Mutating a Helical Minibinder Against a START-like Domain

The binder covered a largely acidic surface of a START-like domain-containing protein from Prevotellaceae. Strands on this surface presented a tryptophan and an arginine, a helix offered methionine and leucine side chains, and aspartates and glutamates were scattered across both and along the neighboring loops. All structures and binding effects described here were computed, and none was measured.

Target sequence: MSKQQVLIERELQSNSKDRIWSIISDTDKLSRWIADEIQEEGKKLHFIWGDLQSSHDSRMATIAKKVKYHYIRLKWTDEEDPNAFLELRMEKSSISDNYVLFITDFAEPDDIDTMEDLWADNLDRLHQFSGL

Starting binder sequence: NRRRRRRRRLRRLRRRLRRYLRYFRAFLREYSDLDDDDIDSLDDDELLEAVLDILASMDSDDEEDRALRRFMLYLLYQYRRTRRILDRLEEEEQ

Structure prediction before any mutation:
Amino acid sequence: MSKQQVLIERELQSNSKDRIWSIISDTDKLSRWIADEIQEEGKKLHFIWGDLQSSHDSRMATIAKKVKYHYIRLKWTDEEDPNAFLELRMEKSSISDNYVLFITDFAEPDDIDTMEDLWADNLDRLHQFSGL
Amino acid sequence: NRRRRRRRRLRRLRRRLRRYLRYFRAFLREYSDLDDDDIDSLDDDELLEAVLDILASMDSDDEEDRALRRFMLYLLYQYRRTRRILDRLEEEEQ
Repeated sequence: MSKQQVLIERELQSNSKDRIWSIISDTDKLSRWIADEIQEEGKKLHFIWGDLQSSHDSRMATIAKKVKYHYIRLKWTDEEDPNAFLELRMEKSSISDNYVLFITDFAEPDDIDTMEDLWADNLDRLHQFSGL
Repeated sequence: NRRRRRRRRLRRLRRRLRRYLRYFRAFLREYSDLDDDDIDSLDDDELLEAVLDILASMDSDDEEDRALRRFMLYLLYQYRRTRRILDRLEEEEQ
């Protein structure tokens, strides 16, 4: 059974391409909203949820592509579906002049609701630390 | 050897699931009114339901409690994903 693409969109309250790019591409910034800690080694990112000294879980991703001011695409190393990836993409709205964040992720049909809840929580964290 | 690699993968997945279940039980011990006997009597599905019920009722101004809720939601997602992979692999042994 193949995973389904899940697209999540959020208009961000900024027209600054440098600010939005840093939010989606800078490991220190990413660790403020999509995980609890991210450790970078070359093209690999070690995502950690929880606390390393107690209860935690982790996942490793490889940076598959990074196009400045446009998107970063990651592949989880434990992913078995070759078509699945995680992508954070920024595009300027022609209507509002603000940036819209597009998140593309992949889930089995039964997991889509939980994945959307997790991304909604991540975006709430993004807003809380950055005002976006 | 493919059979050996497959057996190692099954063992890893089983260990991961046991770890998640251990975290769920620890969560219930701290955040529910259930005692140890009640928690020990829950099967895996009942255990997940109990965790979900508590997470659905959590509303906190405290950053630490919000972080815990995020982590537990993530673990539930990972448990379900890992369970499906394991179930598929075990069916293939038939």

The 94-residue binder met the target with its helices 1 and 4. Helix 1 supplied positions 9 to 23, and helix 4 supplied positions 66 to 88. Each trial mutated the running best, which at first was the starting design.

Trial 1 made F71→Y + R84→A. The binder's F71 had rested against target W49, G50, S55 and H56, while its R84 had lain along target E108 and formed a salt bridge with D111. Carrying these mutations, the binder was predicted to bind far worse than the running best. It could not be placed reliably on the target. A hydroxyl in a snug site and the loss of a charge pair were both plausible causes.

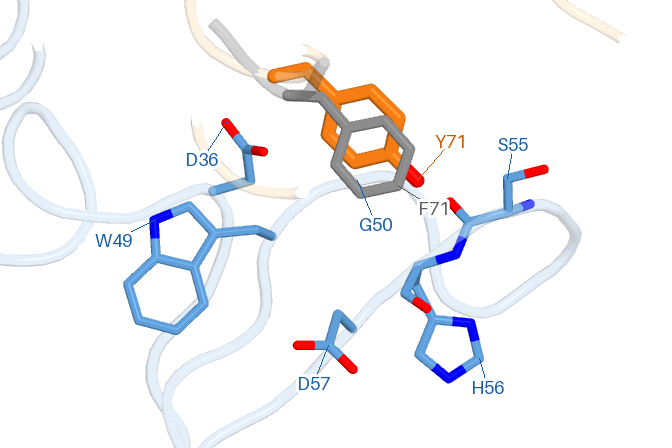
F71→Y, laid onto the earlier pose near target W49, G50, S55 and H56, with the old side chain gray, the new one orange and target residues blue. Dashes in these pictures mark polar contacts in a single prediction; the text follows the consensus of the predictions, so the two can differ.

Trial 2 made Y23→F + R66→A + L73→F. The binder's Y23 had leaned on target S55, R66 had grazed Q128, and L73 had sat against L118. In the model, these changes made it bind the target much worse. No dependable pose emerged. A rigid ring may have fitted poorly where the leucine had been, but the mutations could not be judged separately.

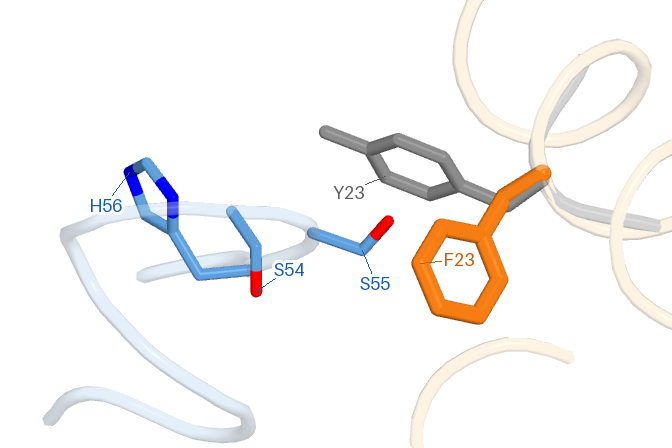
Y23→F, laid onto the earlier pose beside target S54, S55 and H56.

Trial 3 made R16→K + I85→H, at two binder positions without lasting target contacts. The variant was predicted to bind about as tightly as the running best, which was retained. H85 settled against target E80 and K16 brushed D78. The binder's R84 gained a salt bridge with target E108, while R9 lost its bridge with E80, so small gains and losses may have canceled.

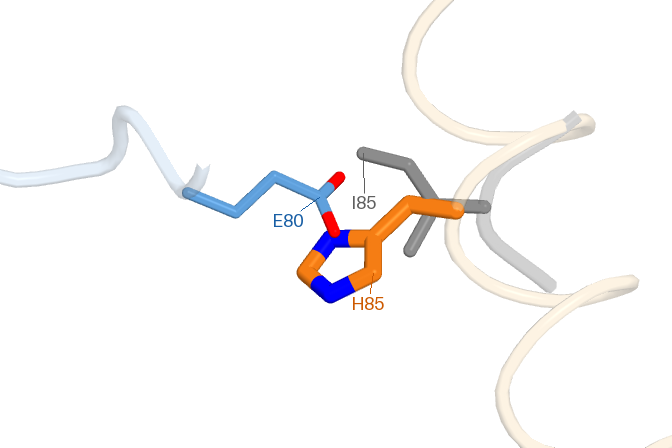
I85→H beside target E80.

Trial 4 made Y23→Q + Y77→V + R80→Q. The binder's Y23 had touched target S55, and Y77 had covered D111, M115 and L118. Its R80 had hydrogen-bonded to the backbone of target D110 and paired with D111. All told, the variant was expected to bind far more weakly. Its position on the target was uncertain. Valine lacks the reach of tyrosine and glutamine lacks the charge of arginine, so the hold on the target's helix probably suffered.

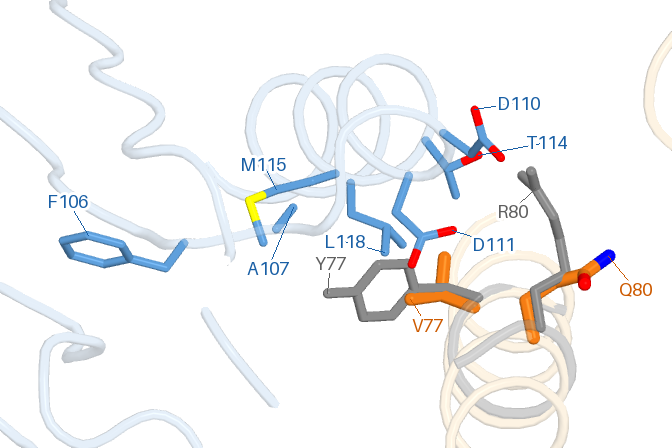
Y77→V + R80→Q, laid onto the earlier pose near target D110, D111, M115 and L118.

Trial 5 made R16→Q + L68→A + Q78→M. The binder's R16 and L68 had no persistent partners, and Q78 had only skimmed target D57 and R59. The prediction showed stronger binding, and all three mutations entered the running best. M78 lay against target R59, while Q16 and A68 stayed clear of the target. The binder's R81 gained a hydrogen bond to the backbone of target D78 but approached the positive K3, and R80 lost its bridge with D111. Methionine can pack along an arginine's hydrocarbon stem, which made M78 the likeliest contributor, although it was not tested alone.

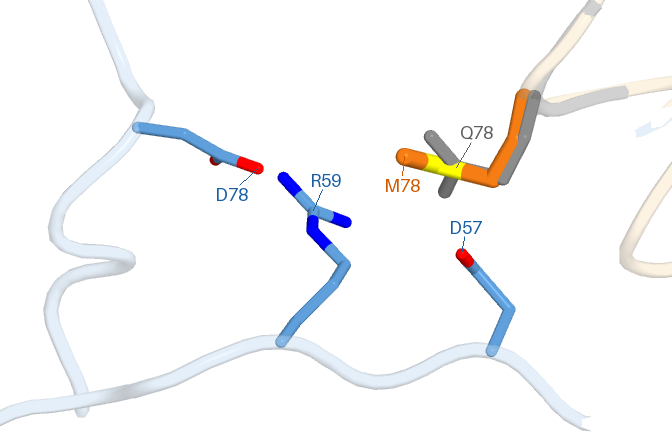
Q78→M near target D57, R59 and D78.

Trial 6 made R9→A + Y77→Q + R88→L. The binder's R9 and R88 had formed salt bridges with target E80 and E108, respectively, and Y77 had spanned D111, T114, M115 and L118. Computed binding decreased, and the variant was set aside. A9 and L88 lost hold of the target, and Q77 reached only M115. New bridges from binder R69 and R70 to target D117 and D121 apparently could not repay the lost charge pairs and aromatic surface.

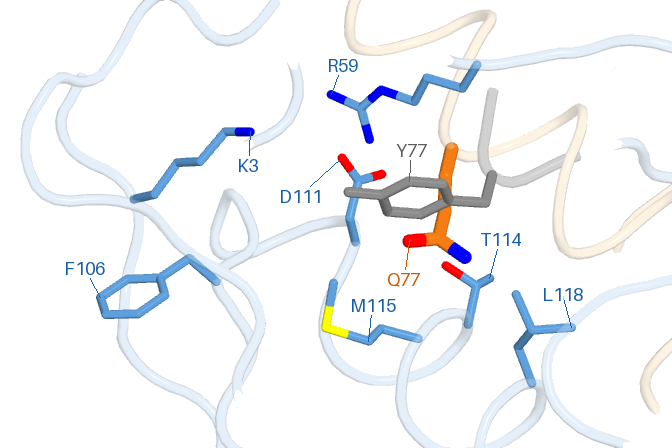
Y77→Q facing target D111, T114, M115 and L118.

Trial 7 made Y74→H + R81→E. The binder's Y74 had packed against target W49 and D57 and hydrogen-bonded to D57. Its R81 had bound target D78 while lying near the like charges of K3 and R59. With this pair, the binder was predicted to bind worse than the running best. It adopted a different pose, with H74 against target R89 and F102, and E81 against L7 and hydrogen-bonded to Q5. Repulsion between the new glutamate and target D78 may have disfavored the original site.

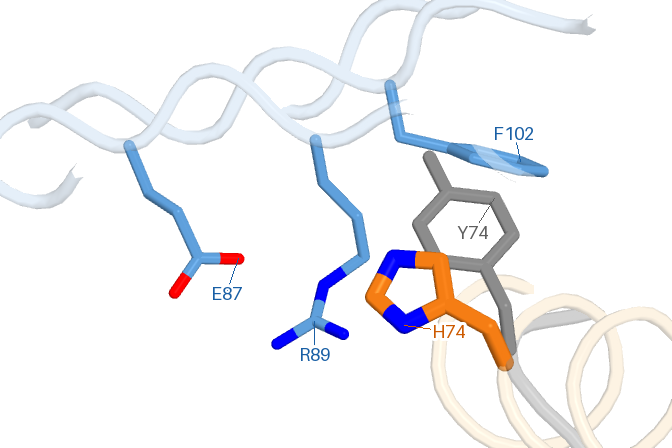
Y74→H near target E87, R89 and F102, with the old binder laid onto the new pose.

Trial 8 made R9→K + Y74→H + R84→K. The binder's R9 had paired with target E80, Y74 had engaged W49 and D57, and R84 had bridged E108 and D111. These mutations improved modelled binding, and all three were carried forward. H74 kept the tyrosine's packing and hydrogen bond, K9 still paired with E80, and K84 added target D110 to its partners. Binder L75 came against target D57, though Y77 left D111. The lysine's fit among the clustered acids may have helped. Since histidine was accommodated here, R81→E became the stronger suspect in trial 7.

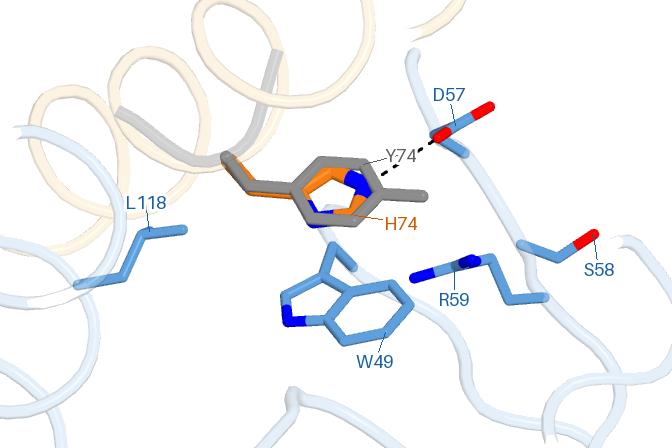
Y74→H beside target W49, D57 and R59.

Trial 9 made R19→H + Y23→S + R70→Y. The binder's R19 and Y23 had both hydrogen-bonded to the backbone of target H56, with R19 also bridging D57 and Y23 resting on S55. Its R70 had paired with target D36 but pressed against the positive R125. Predicted binding was about as tight as before, so the running best stood. Y70 nestled among target A35, D36, W49, D121, N122 and R125 and formed new hydrogen bonds. H19 kept the backbone bond but lost the salt bridge, and S23 hydrogen-bonded to S55. Gains at position 70 may have offset losses on helix 1.

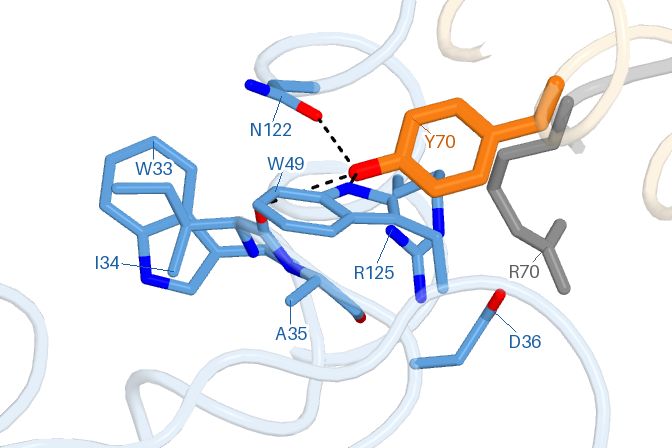
R70→Y among target A35, D36, W49, N122 and R125.

Trial 10 made L73→I + H74→Q. The binder's L73 had touched target D121, and H74 had lain against W49 while hydrogen-bonding to D57. Overall, the variant was computed to bind much more weakly. I73 touched target L118 instead, and Q74 kept W49 but lost D57. Position 74 seemed to need a ring able to reach and hydrogen-bond to the aspartate, although isoleucine's poorer fit in helices could also have mattered.

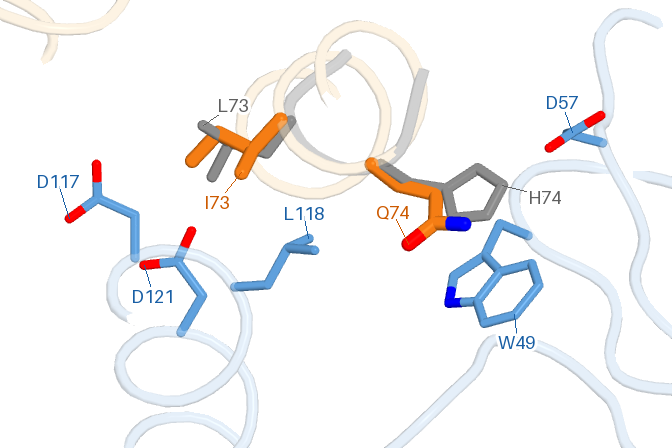
L73→I + H74→Q near target W49, D57, L118 and D121.

Trial 11 made R19→H + R70→K + M78→Y. The binder's R19 had bound target H56 and D57, R70 had bridged D36 beside R125, and M78 had rested on R59. The variant was expected to show far weaker binding than the running best. The model found no trustworthy arrangement for the complex. H19 had been tolerated in trial 9, so either it needed the compensation available there, or K70 or the bulky Y78 fitted badly.

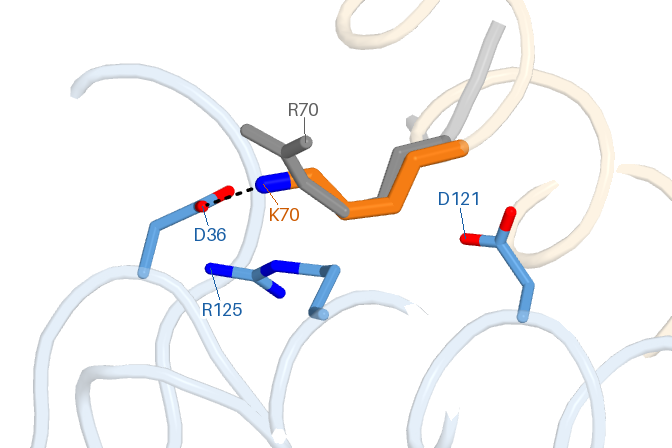
R70→K near target D36, D121 and R125.

Trial 12 made F71→Y + R88→Y. The binder's F71 had packed against target W49, G50, S55 and H56, and R88 had paired with E108. The predicted change in binding was a decrease. Y71 kept the packing and added hydrogen bonds to target S55 and H56, while Y88 found no stable partner. The lost salt bridge, or the cost of stripping water from the hydroxyl at 71, may have outweighed the new bonds.

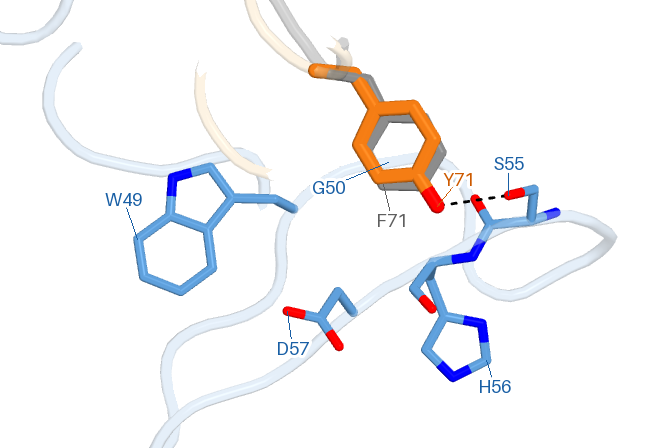
F71→Y against target W49, G50, S55 and H56.

Trial 13 made F71→W + H74→L + L75→K. The binder's F71 had occupied its site beside target W49, H74 had engaged W49 and D57, and L75 had touched D57. Carrying these changes, the binder was predicted to bind far worse. W71 only grazed target S55, and L74 retained W49 but lost D57, although K75 formed a salt bridge with that aspartate. Tryptophan was probably too large for the site, and leucine cannot make the histidine's hydrogen bond.

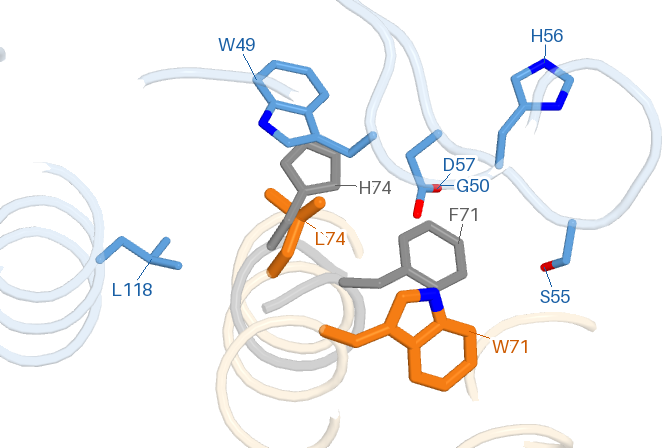
F71→W + H74→L near target W49, S55, H56 and D57.

Trial 14 made K9→T + F71→S. The binder's K9 had paired with target E80, and F71 had lain against W49 and its neighbors. The mutations made modelled binding much worse, and no convincing pose remained. Serine could hardly fill the space left by a phenyl ring, and threonine had no charge to offer E80.

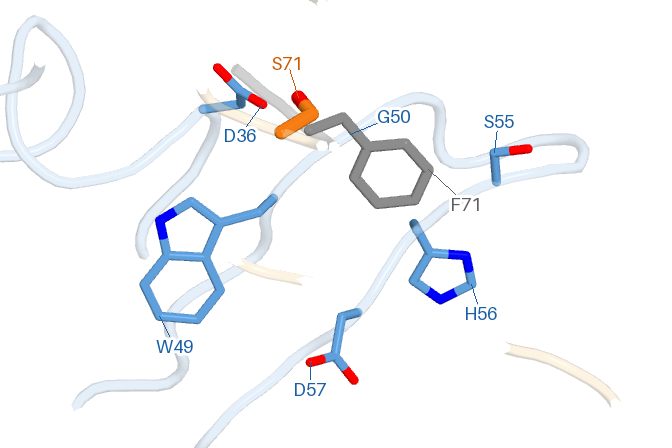
F71→S near target W49, G50, S55 and H56.

Trial 15 made R81→E + K84→R. The binder's R81 had bound target D78 near K3 and R59, and K84 had bridged E108, D110 and D111. The variant was predicted to bind far more loosely. It could not be docked with any certainty. Earlier designs had accommodated arginine at 84, so suspicion again fell on a glutamate placed near the target's acidic loop.

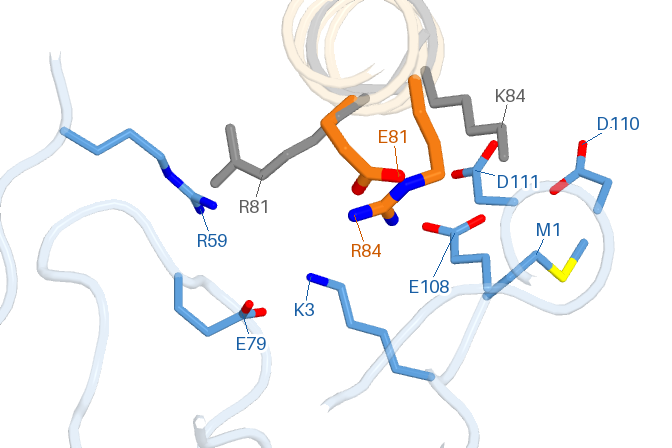
R81→E + K84→R, laid onto the earlier pose near target K3, R59, E108, D110 and D111.

Trial 16 made L76→Y + R81→M. The binder's L76 had no regular target contact, while R81 had paired with target D78 at the price of sitting near K3 and R59. All told, the variant was computed to bind more strongly, and both mutations were kept. Y76 reached target T114, and M81 packed against R59. The binder's R70, L73 and Y77 also gained packing along the target's helix, though R69 lost a bridge with D121. A neutral side chain at 81 plausibly escaped repulsion from both the basic and the acidic neighbors, but its share could not be separated from that of Y76.

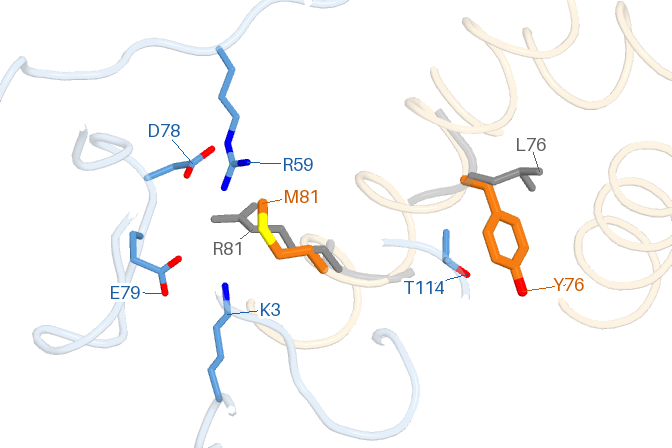
L76→Y + R81→M near target K3, R59, D78 and T114.

The design from trial 16 was the overall best. It carried R9→K + R16→Q + L68→A + Y74→H + L76→Y + Q78→M + R81→M + R84→K, and it was predicted to bind far better than the start, with a confidently modelled interface.

Final binder sequence: NRRRRRRRKLRRLRRQLRRYLRYFRAFLREYSDLDDDDIDSLDDDELLEAVLDILASMDSDDEEDRAARRFMLHLYYMYRMTRKILDRLEEEEQ

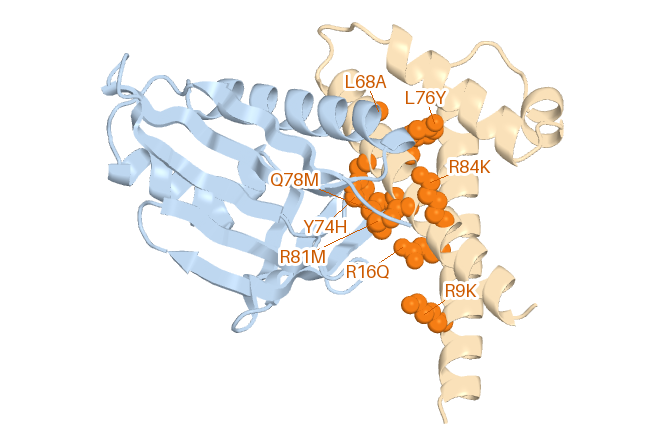
The final complex, with the target pale blue, the binder pale orange and the side chains that differ from the start as orange spheres.

The predictions favored a core of rings on binder helix 4, with the caveat that mutations were always tested in groups. Position 71 suited phenylalanine against target W49, G50, S55 and H56. Position 74 suited histidine or tyrosine, either of which packed against W49 and hydrogen-bonded to D57. Leucine at 73 and tyrosines at 76 and 77 covered the target's helix around T114, M115 and L118, while methionines at 78 and 81 lay against its R59.

Around this core, the predictions favored positive binder residues facing target acids: 9 toward E80, 19 toward D57, and 80, 84 and 88 toward the cluster of E108, D110 and D111. They argued against replacing F71, shrinking Y77, losing the hydrogen bond from 74, removing the outer salt bridges, or placing glutamate at 81, where the target's mixed charges appeared to prefer a neutral, flexible side chain.